# Side-chain chemistry of a minibinder against a WbqC-like protein

The site on this bacterial WbqC-like family protein posed a mixed chemical problem: aromatic rings and aliphatic side chains lay among positively charged arginines and loops with exposed backbone. A binder had to cover the nonpolar surfaces while accommodating the polar groups beside them.

Target sequence: MIKKEIPTMRISFSQPVFIPWGGFYGRLLNSDLMIILDSTLFARGFTFVNRNRLKGPQGEIWVTVPVRKKGLGRQRIRDLRIFQPETWARKFLALLKHYYGHSFYFEQTIGELEKIISSAGANFLALTQGCTRFLADRFQVNTGFRLQSELEVENRGTDLLVELARRVGAKEVLLPHLADRHLNLDSLVRNGIKVFFLKYQPVAYPQFWGDFIPNLSALDLWLCCGPDGLKNLLKSSRVTGT

Starting design, a helical minibinder of 68 residues: MSEFIDEIMEEAEAAGLQSSDPDRADRVNLALERLLRHPAARRDPERFRRLVEAIFDSPSPDAVVADL

In silico complex, binder last:
């Protein structure tokens, strides 16, 4: 007599981020659903929400999506507007052509990015989600996405993660490996949620422009390796339990 | 420089899952910005790493970088 088992659902979380790094995709690959925390606040100062790194002949190149801040106070990420989106888009696409135009994958990639950028206009969330989902599709990652805003959860801290897990029926969460320094993990465990961690240990891949630089945007991984980037993401990802 | 960024990126990503104190989040990120602009980051990697950890752990991130 074979018992039918219902699979335990595992979720991961991230703030919206522009062209995320491999660790983001490692968590995506190792979960059934990723919840995008679009109702969390955009912090002042340095943040990876609106910027990431690519590569050129002098090493890493920061790419920043300028967002409107003046006079607006604290903003949820889902409410961010891109400052001068057409000007930024021209500069970003020119940068890609200049440093990645010789990639075998360039022409299709730039064409799809142009469509995403045009459709997003000044909508920062649409830009970041469009780029994130494009790369997931390119790496054949089938994990779905849900927005925190679609789940209508306004809790904060670990209580946010507990309530999100409850809303989607998840019994497992996959967190960045340093999450225990920032979250009350006991709250998750007390609510019957198993906690797993993803440690991203980047395996080198052929890059343009000289020596390997770890943890660039996964757009670099895609432009350098194409579909083989999935194998690199898998090899670079380590899941551990509590 | 990229090793410094890796340490900040993983720490910031984990911290971004928490939004229980948005004023603290601002202070952390402003302190990181000040640290990243300081030339000393290029001269002493172990001190830089300890400062990053102190920024994320401190109740007063601005005090951690006050002398930079």
């Amino acid at each position: 007599m074979i018992k039918k088992e219902i699979p335990t659902m595992r979720i991961s979380f991230s703030q919206p981020v522009f062209i995320p790094w491999g660790g983001f995709y490692g968590r995506l690959l190792n979960s059934d659903l990723m919840i995008i925390l679009d109702s969390t606040l955009f912090a002042r100062g340095f943040t990876f929400v609106n910027r990431n790194r690519l590569k050129g002949p002098q090493g890493e190149i920061w790419v920043t999506v300028p967002v409107r801040k003046k006079g607006l106070g604290r903003q949820r990420i889902r409410d961010l507007r891109i400052f001068q989106p057409e000007t930024w888009a021209r500069k970003f696409l020119a940068l890609l052509k200049h440093y990645y135009g010789h990639s075998f994958y360039f022409e299709q990639t730039i064409g799809e990015l142009e469509k995403i950028i045009s459709s997003a206009g000044a909508n920062f969330l649409a830009l970041t989600q469009g780029c994130t989902r494009f790369l997931a599709d390119r790496f054949q990652v089938n994990t779905g996405f849900r927005l925190q805003s679609e789940l209508e959860v306004e809790n904060r801290g670990t209580d946010l993660l507990v309530e999100l897990a409850r809303r989607v029926g998840a019994k497992e969460v996959l967190l960045p490996h340093l999450a225990d320094r920032h979250l009350n993990l006991d709250s998750l465990v007390r609510n019957g949620i198993k906690v797993f961690f993803l440690k991203y240990q980047p395996v080198a891949y052929p890059q343009f422009w000289g020596d390997f630089i770890p943890n660039l945007s996964a757009l670099d991984l895609w432009l350098c390796c194409g579909p083989d980037g999935l194998k690199n993401l898998l090899k670079s990802s380590r899941v551990t339990g509590t | 420089m990229s090793e410094f960024i890796d340490e900040i990126m993983e720490e910031a990503e984990a911290a971004g899952l928490q939004s229980s104190d948005p004023d603290r989040a601002d202070r952390v990120n402003l302190a990181l910005e000040r640290l990243l602009r300081h030339p000393a980051a290029r001269r002493d990697p172990e001190r830089f790493r300890r400062l990053v950890e102190a920024i994320f752990d401190s109740p007063s991130p601005d005090a951690v970088v006050a002398d930079l």

The structures and binding effects described here were computed, so they are plausible estimates and not measurements. Each variant was made from the current lead, the best design up to that point, and compared with it.

## E to Q at position 11 and N to G at position 29

When E to Q at position 11 and N to G at position 29 were made together, predicted binding went up. In the binder's first helix, Q11 gave up a salt bridge with target R181, gained a hydrogen bond to target H182 and stayed against target L178. In the second helix, G29 lost the asparagine's side-chain contacts with target A43, G45 and F46 but kept the backbone hydrogen bond to F46.

Neither replacement was tested alone, so the credit could not be divided. Both were carried forward.

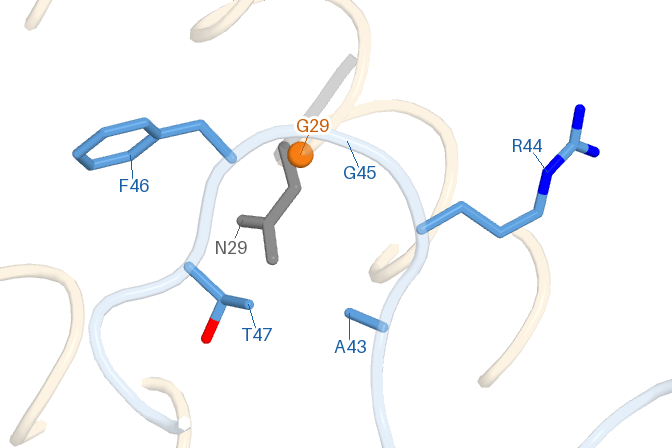
N to G at binder position 29 beside target A43 to T47, with the old side chain gray, the new one orange and target residues blue. These views use one predicted model apiece and draw its polar contacts as dashes; the text follows the consensus of the predictions, so the two can differ.

## G to T at position 29 and E to Q at position 53

With G to T at position 29 and E to Q at position 53 in place, the binder was predicted to bind about as before. Binder T29 lay against target A43, G45, F46 and T47 and added a hydrogen bond to the G45 backbone. In the fourth helix, binder Q53 hydrogen-bonded to target R181, which the glutamate had only grazed. The extra contacts brought no evident net benefit, and the current lead stayed.

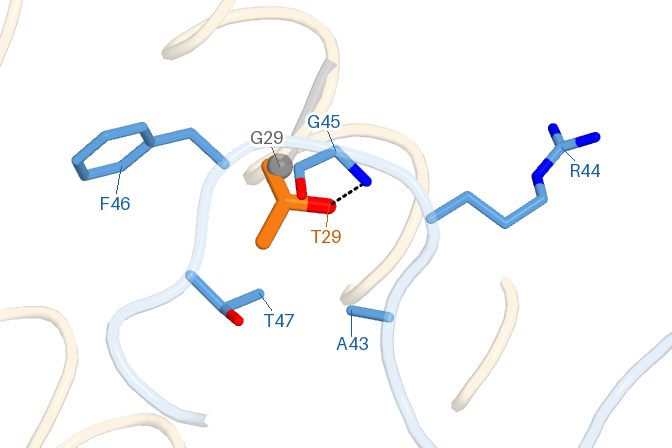
G to T at binder position 29, with target A43 to T47.

## Q to V at position 18

Once introduced, Q to V at position 18 impaired predicted binding. This binder loop residue still met target G157 and L183 and now also reached H182, but its neighbor, binder L17, lost contact with target L183. A branched, nonpolar side chain may have suited the loop's shape poorly. The replacement was dropped.

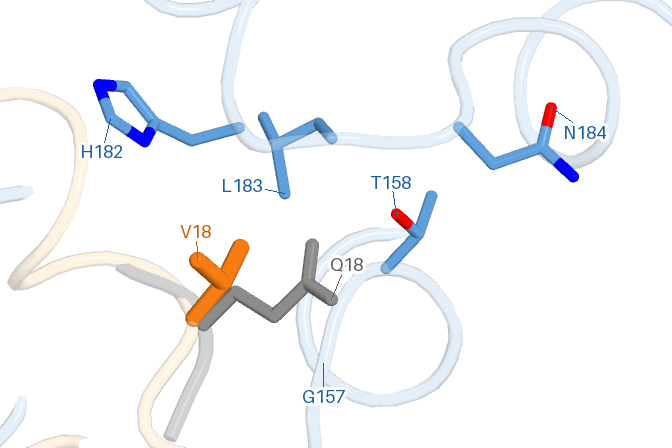
Q to V at binder position 18, with target G157, H182 and L183.

## F to V at position 56

Carrying F to V at position 56, the binder was expected to attach less firmly. Both side chains touched target H182 from the fourth helix, but valine probably covered the histidine ring less well than phenylalanine had. Binder A14 also lost contact with target A179. The binder kept F56.

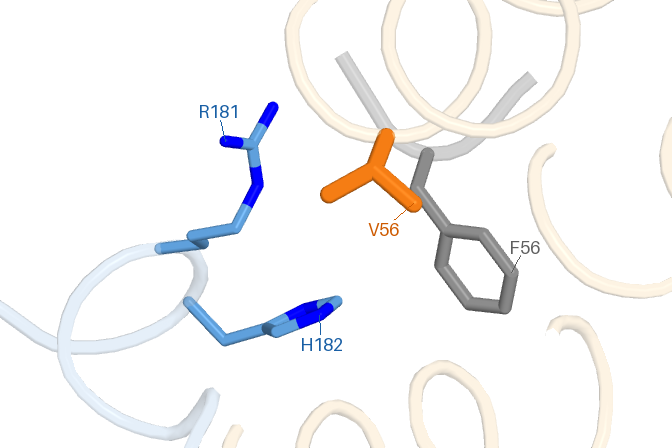
F to V at binder position 56, with target R181 and H182.

## D to T at position 6 and Q to V at position 11

After D to T at position 6 and Q to V at position 11, computed binding went down. Binder T6 kept the hydrogen bond to target N215 but, being neutral, lost the salt bridge with target R53. Binder V11 rested on target L178 and H182 without the glutamine's hydrogen bond. Either polar loss could have been responsible, and neither replacement was kept.

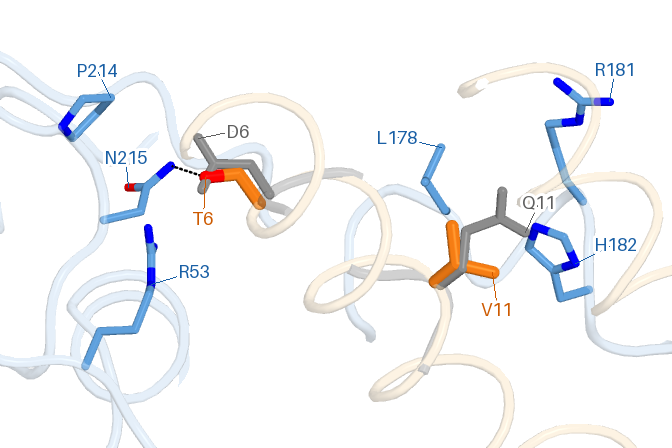
D to T at binder position 6 and Q to V at position 11, with target R53, L178, H182 and N215.

## E to F at position 13 and S to E at position 19

The variant with E to F at position 13 and S to E at position 19 was predicted to bind more loosely. Binder E13, in the first helix, had formed a hydrogen bond to target W21 and a salt bridge with target R27. The phenylalanine traded these for nonpolar contact with target F13 and P176, while binder E19 remained at the margin of the interface.

The whole binder shifted, and its D6 lost hold of target R53 and N215. This suggested an anchoring role for binder E13, although the pair did not isolate it. Both replacements were discarded.

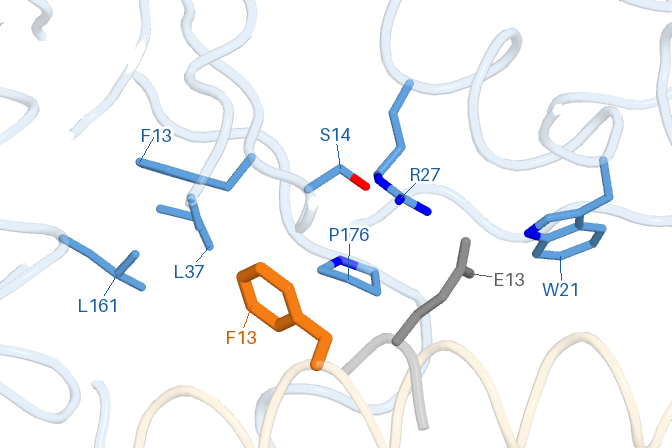
E to F at binder position 13, with target F13, W21, R27 and P176.

## A to L at position 12

Introducing A to L at position 12 improved predicted binding. From the first helix, the alanine had scarcely reached target F48, whereas leucine settled against both target F46 and F48. The longer hydrocarbon side chain probably filled spare room and shielded these rings from water. This variant became the current lead.

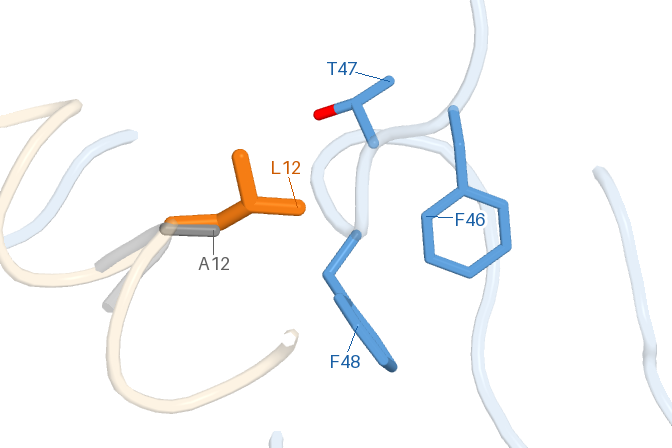
A to L at binder position 12, with target F46, T47 and F48.

## D to W at position 23 and A to W at position 25

Bearing D to W at position 23 and A to W at position 25, the binder was expected to attach far less firmly. In the second helix, W23 lay against target R74 but could not replace the aspartate's salt bridge to it. Binder W25 only brushed target A43, R44 and H182. Binder A14 and Q18 also lost contact with target H182 and G157, respectively. Lost charge pairing, added bulk or both may have caused the drop, and the variant was set aside.

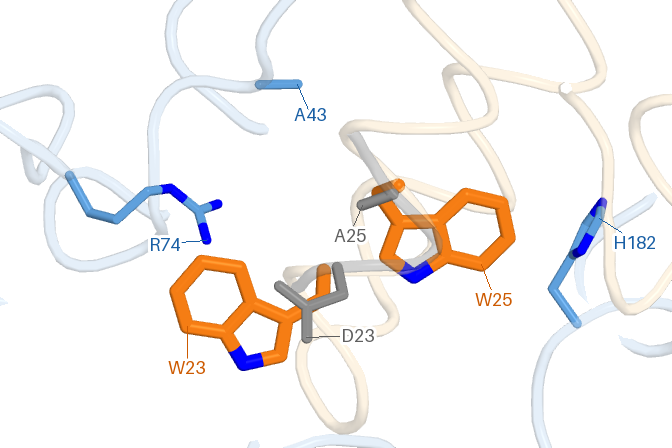
D to W at binder position 23 and A to W at position 25, with target A43, R74 and H182.

## E to K at position 13

When E to K at position 13 was made, predicted binding fell sharply. The lysine touched target W21 and P176, but the hydrogen bond to W21 was gone, and a positive charge now sat near target R27 in place of the salt bridge. Turning attraction into repulsion likely explained much of the loss. The binder kept E13.

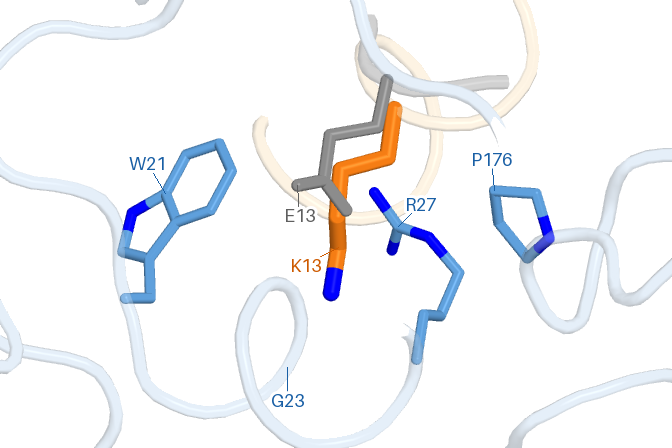
E to K at binder position 13, with target W21, R27 and P176.

## M to I at position 9

With M to I at position 9, the binder was modelled as binding about as tightly as before. Isoleucine met the same target residues as methionine: W21, F48 and N215. Elsewhere, binder L32 gained contact with target F46, while binder D6 lost its salt bridge and binder E10 came away from target W21. Either hydrophobic side chain appeared to serve, and the current lead was unchanged.

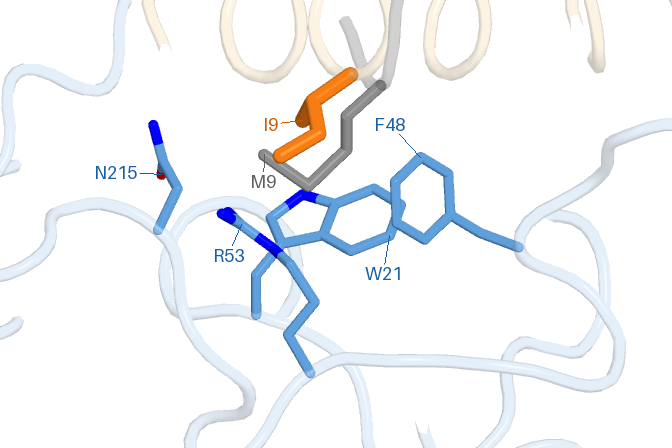
M to I at binder position 9, with target W21, F48, R53 and N215.

## G to A at position 16

Placed in the first helix, G to A at position 16 weakened predicted binding. Glycine had lain just within reach of target Q15, L37 and T40, and alanine made fuller contact with Q15. The contacts did not explain the decline, though a methyl group may have crowded this spot. The binder kept G16.

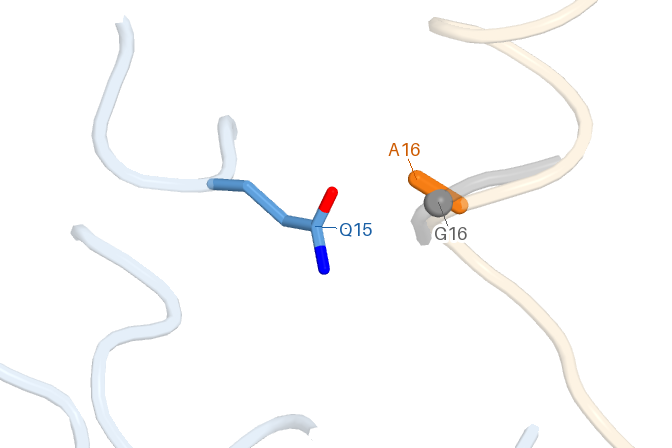
G to A at binder position 16, with target Q15.

## Q to H at position 11 and G to F at position 29

Carrying Q to H at position 11 and G to F at position 29, the binder was predicted to hold the target much less firmly. Binder H11 still hydrogen-bonded to target H182. Binder F29 kept the backbone bond to target F46 and leaned on target A43 and G45, while binder A15 lost contact with target H182. These modest changes did not account for so large a drop; either ring might have fitted poorly. Neither replacement went forward.

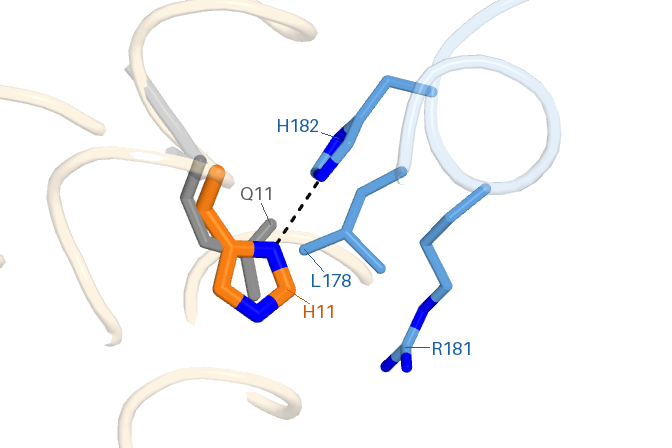
Q to H at binder position 11, with target L178, R181 and H182.

## Q to N at position 18

After Q to N at position 18, computed binding went up. The shorter amide left target G157, stayed against target L183 and formed a hydrogen bond to the backbone of target H182. Next door, binder S19 gained a hydrogen bond to the backbone of target G157. Asparagine apparently let the loop pair more closely with the target's main chain, and this variant became the current lead.

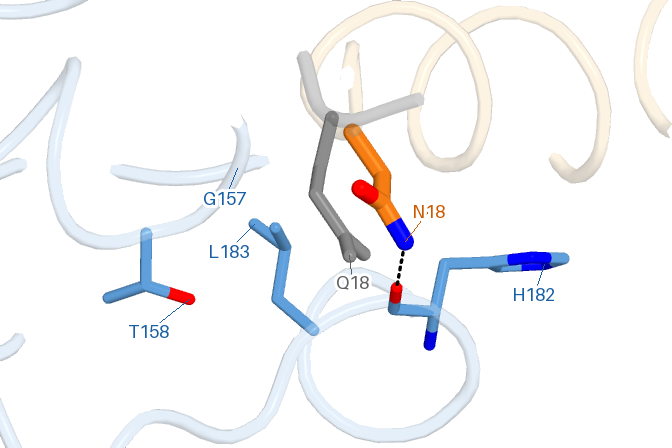
Q to N at binder position 18, with target G157, H182 and L183.

## E to S at position 33

The variant with E to S at position 33 was expected to bind much as before. In the second helix, serine exchanged the glutamate's contact with target G45 for a hydrogen bond to the backbone of target F46. Binder L30 also lost contact with target G45, so gains and losses may have cancelled. The replacement was not kept.

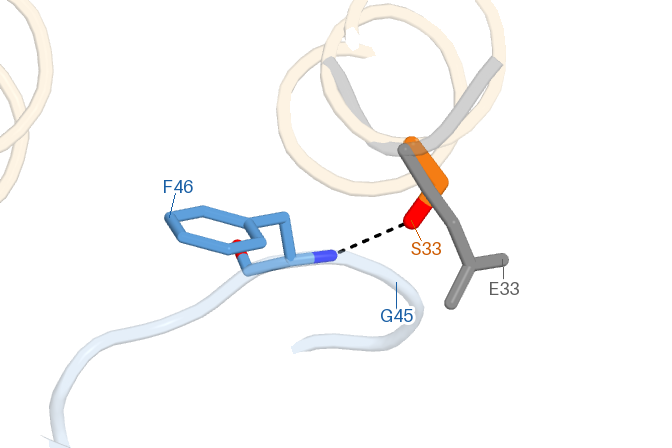
E to S at binder position 33, with target G45 and F46.

## A to S at position 15

Introduced into the first helix, A to S at position 15 had little effect on predicted binding. Both small side chains rested against target H182, and the added hydroxyl found no new partner on the target. The current lead stayed.

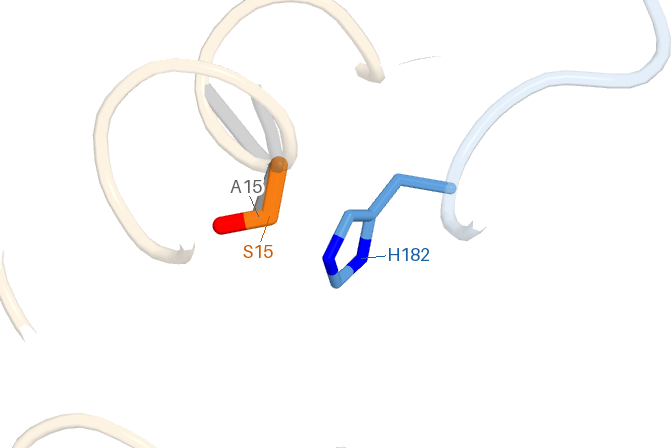
A to S at binder position 15, with target H182.

## N to L at position 18

With N to L at position 18, the binder was expected to attach far less firmly. Leucine touched target G157, L161 and L183, but the hydrogen bonds from binder positions 18 and 19 to the target backbone disappeared. As with valine, binder L17 lost contact with target L183. Nonpolar contact seemed a poor substitute for an amide here, and the binder kept N18.

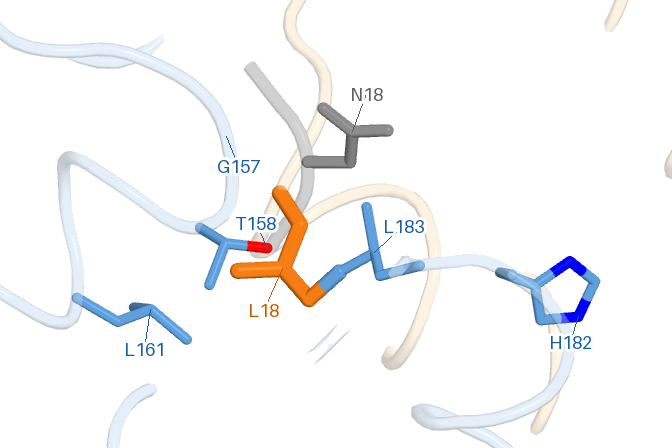
N to L at binder position 18, with target G157, L161, H182 and L183.

## The resulting design

The best design overall combined E to Q at position 11, A to L at position 12, Q to N at position 18 and N to G at position 29. It was predicted to bind far better than the starting design, and its interface was modelled with confidence.

Final sequence: MSEFIDEIMEQLEAAGLNSSDPDRADRVGLALERLLRHPAARRDPERFRRLVEAIFDSPSPDAVVADL

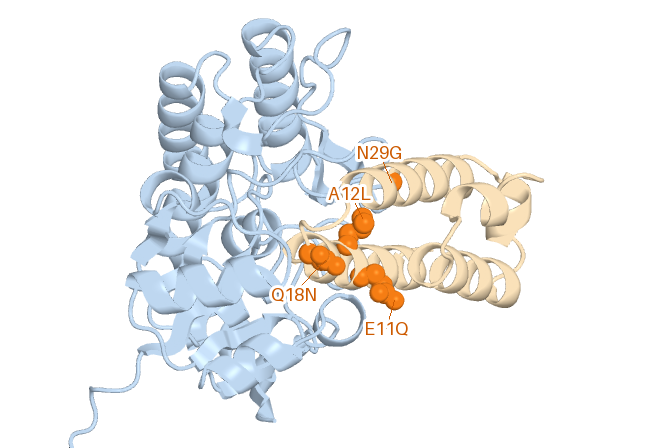
The final complex, with the target pale blue, the binder pale orange and side chains that differ from the start as orange spheres.

## What the target asked of a binder

The predictions favored a first helix with leucine at position 12 against target F46 and F48, methionine or isoleucine at 9, and glutamate at 13 facing target W21 and R27. They also preferred glycine at binder position 16, asparagine at 18 to reach the target backbone, and phenylalanine over valine at 56 beside target H182.

Support for binder D6 and D23 opposite target R53 and R74, for binder Q11, and for glycine or threonine at position 29 came only from paired replacements. Binder positions 15 and 33 tolerated serine.

The predictions argued most strongly against a positive charge at binder position 13, a hydrophobic side chain at 18, and the paired ring replacements at 23 and 25 or at 11 and 29. Added nonpolar bulk was favored where it reached the target's pair of phenylalanines, but not in variants where it displaced a salt bridge or hydrogen bond.